Designing a nanobody against an archaeal JAB domain-containing protein

The target is a JAB domain-containing protein from Archaea: MSFRFKKELLEALCDACRQVYPNEFLALLGVKKDKGLVEEFVAVPAEFGRNFSSYRLDLLPIDSSIVGSIHSHPSASANPSIQDLKVFARGKVNLIIAFPFDLKTIKAFDNHGKELEIVME

The starting nanobody, numbered sequentially along its chain, is: QVQLVESGGGLVQAGGSLRLSCAASGFTIRTSLSAWYRQAPGKEREWVAAIKPLTGTTKYADSVKGRFTISRDNAKNTVYLQMNSLKPEDTAVYYCYVLLNSEYWGQGTQVTVSA

This is the structural model for those sequences.
Amino acid sequence: MSFRFKKELLEALCDACRQVYPNEFLALLGVKKDKGLVEEFVAVPAEFGRNFSSYRLDLLPIDSSIVGSIHSHPSASANPSIQDLKVFARGKVNLIIAFPFDLKTIKAFDNHGKELEIVME
Amino acid sequence: QVQLVESGGGLVQAGGSLRLSCAASGFTIRTSLSAWYRQAPGKEREWVAAIKPLTGTTKYADSVKGRFTISRDNAKNTVYLQMNSLKPEDTAVYYCYVLLNSEYWGQGTQVTVSA
């Protein structure tokens, strides 16, 4: 399955990464009516880490539209770590946004860690 | 230095209306999940309404659906809860909640609905 991304979404994710820097930003990615278009995200607090399955889901609208994740790197490298690859296995599409957090520093990966092309709308 | 400042609570008769405000500073409300929770005396805090970042998709607890409306004014960096057709069982302390890199809570505002 391939995904397209709302440009406004990617820009907002970059803004969020910049707002919390030097802390990590972590969020879940969502789709709405168009199941191939990523247009929503919901932040996950960094203190809960990537083990968000124990996270307080009662605080979020329950939504079966979650398709993947995004997290930031405080370095200029958007290359996934070994730990990132373990998290990617749970999502269909995964983004890493690296410092200085603009559209050029985003890489996308599938659930196996294979780099994907980012298609914007 | 994220701050949430709630206002608009008070005493109102059943059937009345109130509008709660949550003014945010230190971050952009547009890119966060915002919500309202409430806690009645002797009860656990319960979720009331939420508004998602960007799209502004809203969700409501069944007990308030059709009576309460959550909204966001991005220019004022403020989240609102419009409460209509208020009932005595809506009496509670209402808390603003924002989810960003952490959970942030306001200090709460009292809403009291008299018969």

All structures and binding effects here are computed predictions, not measurements.

Following T31L in CDR1, the binder is predicted to bind far more strongly. Thr31 hydrogen-bonds to target Gln19, whereas Leu31 lies against Ala12, Asp15 and Ala16 on a target helix. Covering this alanine-rich surface with a hydrophobic side chain probably outweighs the loss of that bond and of some CDR2 and CDR3 contacts. This variant becomes the incumbent, the best design so far and the base for further mutation.

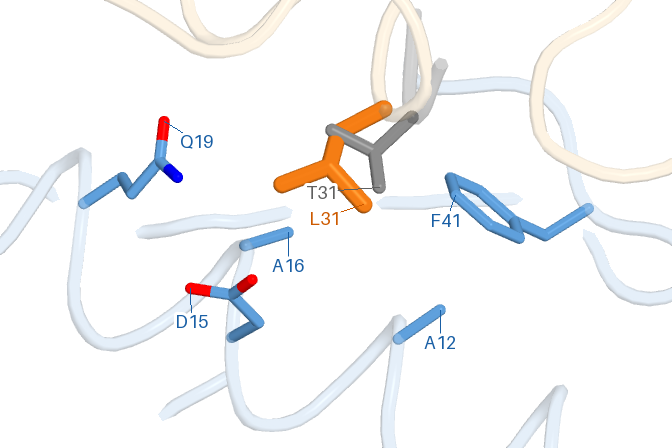
T31L with target Ala12, Asp15, Ala16 and Gln19, showing the old side chain in gray, the new in orange and the target in blue. Each close-up shows one of several predicted models, with close polar atoms joined by dashes; the text follows the consensus of the predictions, so the two can differ.

For P53R in CDR2, the prediction is much weaker binding than the incumbent's. Both proline and arginine touch target Phe41, but binder Tyr37, Lys52 and Leu54 each lose a contact. Proline restricts the backbone, so it may hold the loop in a shape that positions its neighbours.

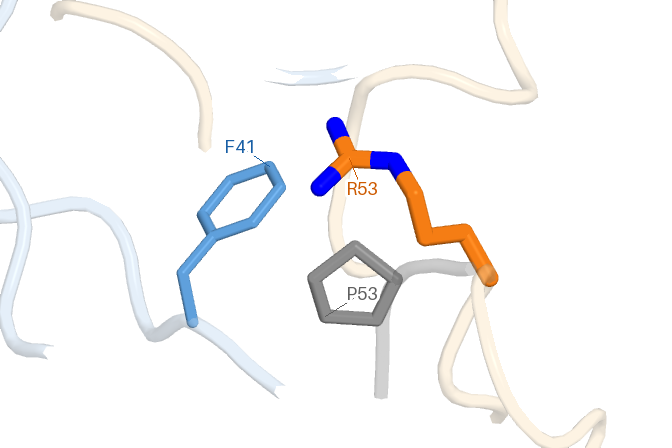
P53R beside target Phe41.

Under the L31D variant, interaction with the target is expected to be strongly disfavoured. Aspartate hydrogen-bonds to target Gln19, as threonine did, but gives up leucine's packing and brings a negative charge near target Asp15. Repulsion and lost hydrophobic contact probably both contribute.

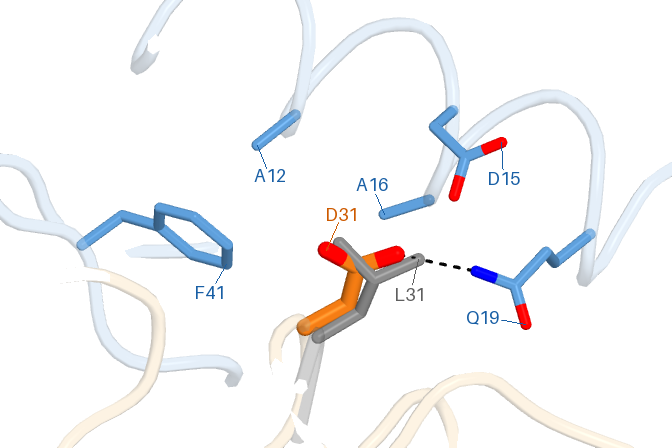
L31D with target Ala12, Asp15, Ala16 and Gln19.

Swap in K52R in CDR2 and the binder is predicted to bind much like the incumbent. Arginine keeps lysine's salt bridges to target Glu40 and Asp63 and its contact with Val42, and adds a hydrogen bond to Ser65. Elsewhere, CDR3 gains packing while binder Arg30 loses its salt bridge. Either long, positive side chain seems to serve, and Lys52 stays.

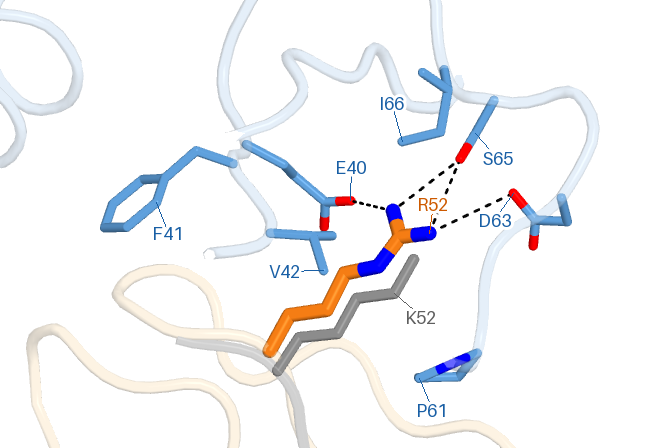
K52R with target Glu40, Val42, Asp63 and Ser65.

Benchmarked against the incumbent, the L100F variant in CDR3 comes out about equal in predicted binding. Leucine touches target Val20, while phenylalanine also reaches Ala16, Phe25 and Ala43. Binder Thr28, however, loses its hydrogen bonds to target Gln19, which may offset the broader packing. The mutation is not kept.

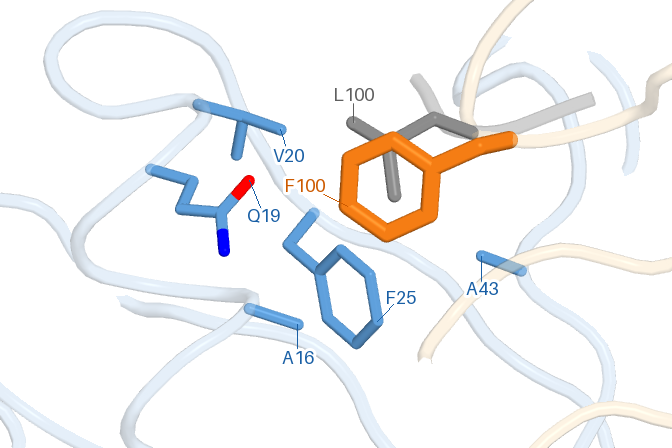
L100F with target Ala16, Val20, Phe25 and Ala43.

Following L31K, the binder is predicted to bind far more weakly. The variant cannot be placed reliably on the target, so its contacts are unknown. Lysine might seem a partner for target Asp15, but the poor results with both charges suggest that this helical patch prefers leucine's nonpolar surface.

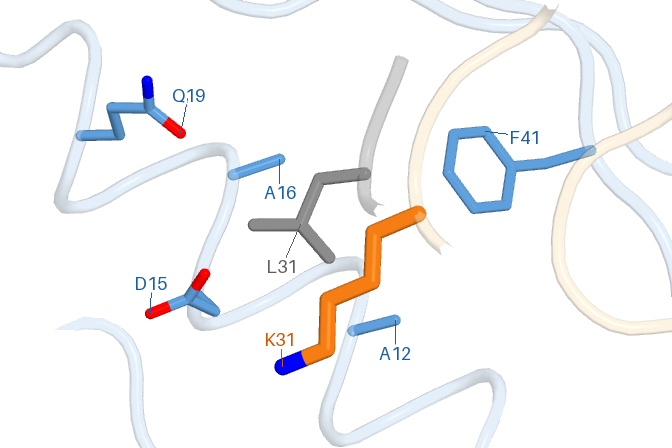
L31K with target Ala12, Asp15 and Ala16.

With R30H in CDR1, predicted binding is essentially unchanged. Arg30 forms a salt bridge with target Glu8, whereas histidine finds no lasting partner. That bridge apparently contributes little, as is common for charge pairs that compete with water. Arg30 remains.

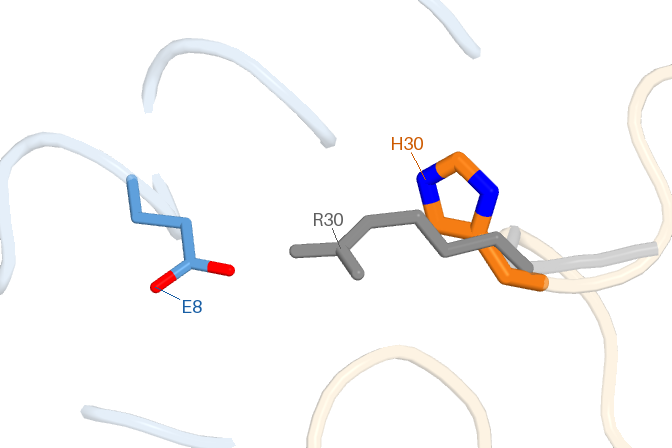
R30H beside target Glu8.

Under the F27I variant in CDR1, interaction with the target is expected to be favoured. Both side chains only graze target Gln19, so direct contacts do not explain the gain. Elsewhere, binder Leu33 gains contact with target Val42, and binder Tyr97 with target Leu60, perhaps because the loop settles differently. The incumbent now carries T31L and F27I.

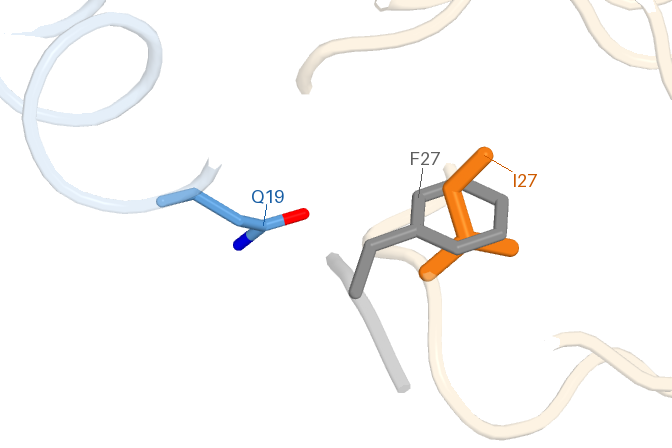
F27I beside target Gln19.

Swap in T57S in CDR2 and modelled binding ends up about the same as the incumbent's. Serine preserves threonine's hydrogen bonds to target Lys32 and Glu40, with some packing changes elsewhere. Threonine's extra methyl group therefore looks dispensable, but Thr57 is retained.

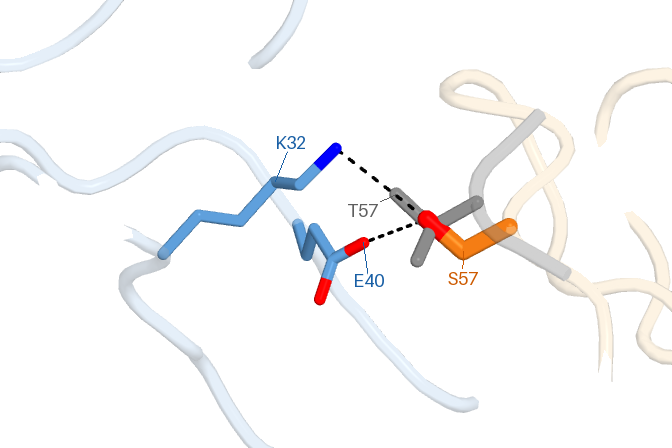
T57S with target Lys32 and Glu40.

Compared with the incumbent, the L54W variant in CDR2 ranks far lower for predicted binding. Tryptophan meets the same target residues as leucine: Glu8, Leu9, Ala12 and Phe41. Yet binder Thr55 and Thr57 both lose their hydrogen bonds to target Glu40. The large ring probably fits poorly between helix and strand and displaces the adjoining loop.

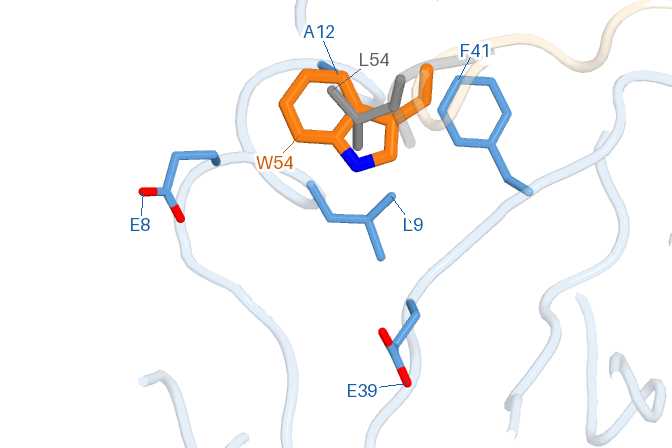
L54W with target Glu8, Leu9, Ala12 and Phe41.

Following L33N in CDR1, the binder is predicted to bind more strongly. Leucine rests against target Val42 and Pro61. Asparagine contacts target Val42 and Ala43 and hydrogen-bonds to the backbone of Ala43. Satisfying a backbone group on this strand seems worth more than the contacts that binder Trp47, Ala50 and Lys59 lose with target Pro61. L33N joins the incumbent.

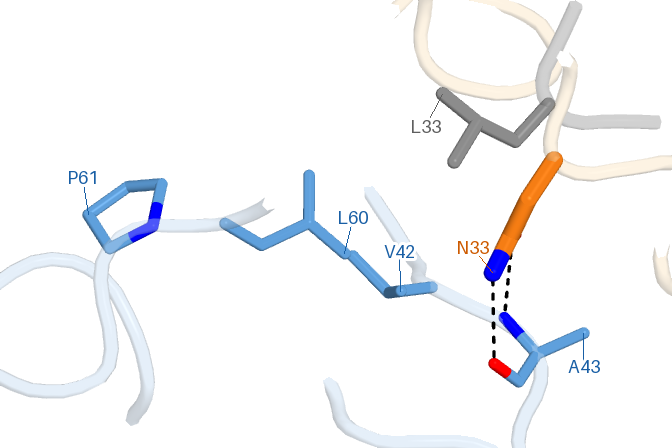
L33N with target Val42, Ala43 and Pro61.

For L100F on this updated incumbent, the prediction is roughly unchanged binding. Leu100 now touches target Gln19, Val20 and Phe25. Phenylalanine adds target Ala16, but binder Thr28 loses its backbone hydrogen bond to Gln19. In both backgrounds, extra packing seems to be traded against hydrogen bonding, and Leu100 stays.

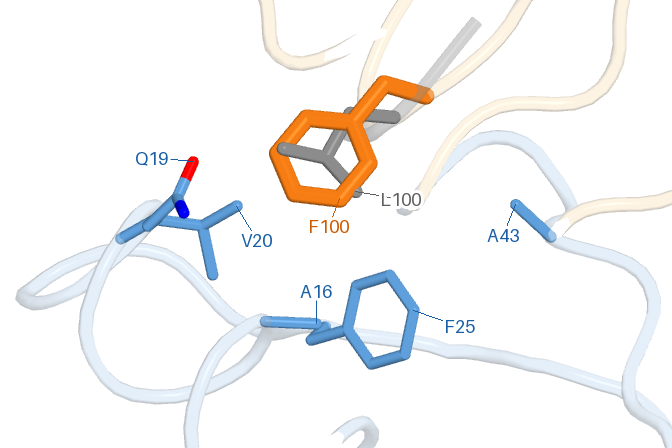
L100F with target Ala16, Gln19, Val20 and Phe25.

Under the K52H variant, interaction is expected to be heavily disfavoured. Lysine pairs with target Glu40 and lies along Val42, while histidine instead touches target Pro61 and hydrogen-bonds to the backbone of Leu59. Histidine is shorter and mostly neutral. Since arginine is tolerated, the likely requirement is a positive charge that can reach Glu40.

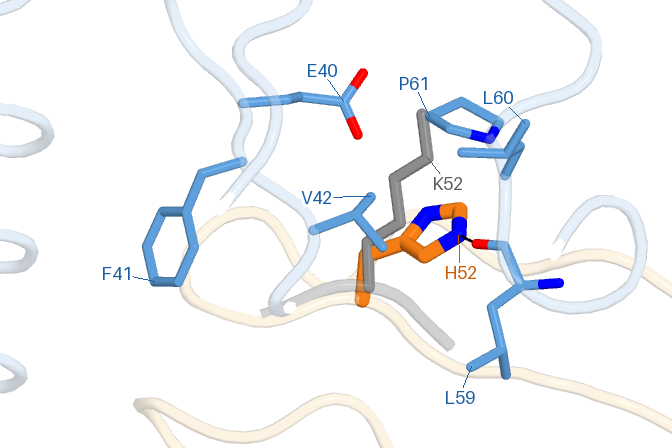
K52H with target Glu40, Val42, Leu59 and Pro61.

Swap in Y97H in CDR3 and the binder is predicted to behave much like the incumbent. Either ring only brushes target Leu59, so there is probably little interaction to gain or lose. Tyr97 is retained.

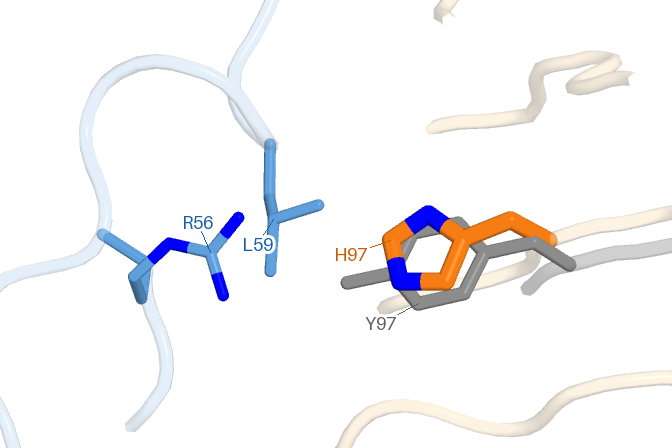
Y97H with target Arg56 and Leu59.

Set against the incumbent, the E103Q variant in CDR3 is about level in computed binding. Glutamate has no persistent target contact, and glutamine comes only just within reach of target Leu59. The charge at this peripheral position appears unimportant, and Glu103 stays.

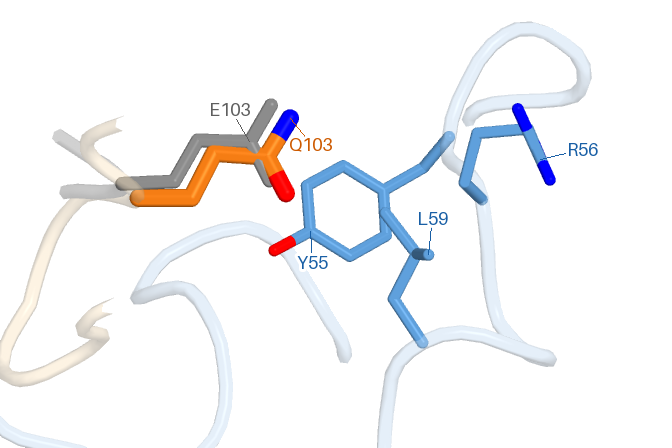
E103Q with target Tyr55, Arg56 and Leu59.

Following N33Y, the binder is predicted to bind much more weakly. Tyrosine lies against target Val42, Leu60 and Pro61, as the starting leucine does, but lacks asparagine's bond to the Ala43 backbone. Binder Leu99 also loses contact with target Val44. A small, well-placed polar group seems to suit this site better than bulk.

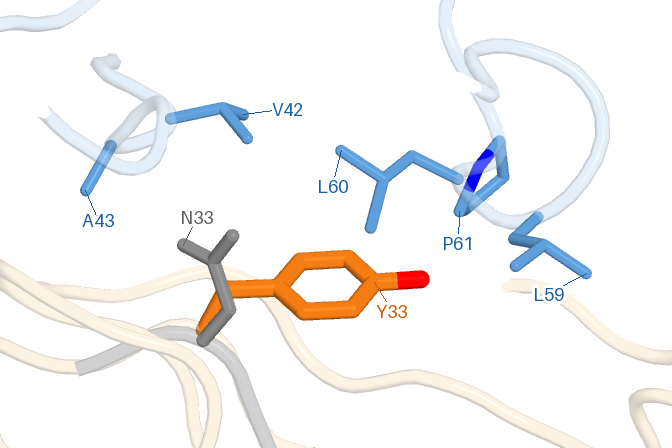
N33Y with target Val42, Ala43, Leu60 and Pro61.

With P53R made on the current incumbent, predicted binding is greatly weakened. Arginine keeps proline's contact with target Phe41, but the binder shifts on the target. Its Arg30 switches from target Glu8 to Asp15, and its Asn33 loses both the Val42 contact and the Ala43 backbone bond. This again suggests a structural role for Pro53, which is kept.

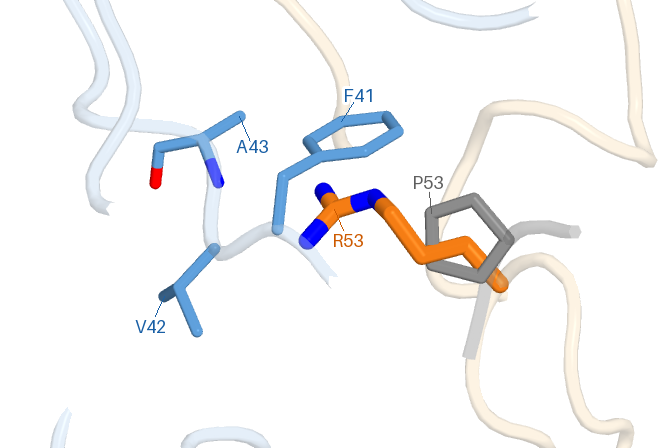
P53R with target Phe41, Val42 and Ala43.

The best design overall carries F27I, T31L and L33N. Its interface is modelled with confidence, and it is predicted to bind far better than the starting nanobody. Its sequence is: QVQLVESGGGLVQAGGSLRLSCAASGITIRLSNSAWYRQAPGKEREWVAAIKPLTGTTKYADSVKGRFTISRDNAKNTVYLQMNSLKPEDTAVYYCYVLLNSEYWGQGTQVTVSA

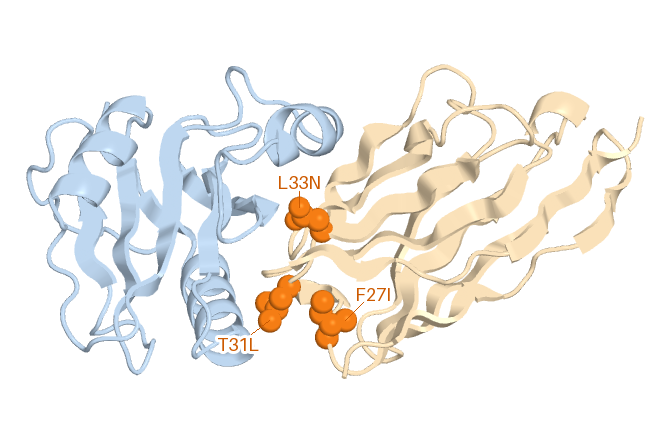
The whole final complex, with the target in pale blue, the binder in pale orange and side chains that differ from the start as orange spheres.

The predictions favour a binder that covers the target's helix with medium-sized hydrophobic side chains and meets the neighbouring strand with well-placed polar ones. Binder Leu31 covers target Ala12 and Ala16, while binder Leu54 sits among target Leu9, Ala12 and Phe41. Along the strand, the preference is for asparagine at binder position 33 to bond with the target's Ala43 backbone, and for lysine or arginine at 52 to pair with target Glu40, supported by hydroxyl groups at 55 and 57. Proline at 53 and isoleucine at 27 are also favoured, possibly through loop shape.

In CDR3, Leu99 and Leu100 supply nonpolar contact and Asn101 pairs its backbone with that of target Ala46, although positions 99 and 101 are untested. The mutations tried at binder positions 30, 57, 97, 100 and 103 make little predicted difference. The predictions argue against a charge at 31, a bulky aromatic at 33 or 54, histidine at 52 and arginine at 53.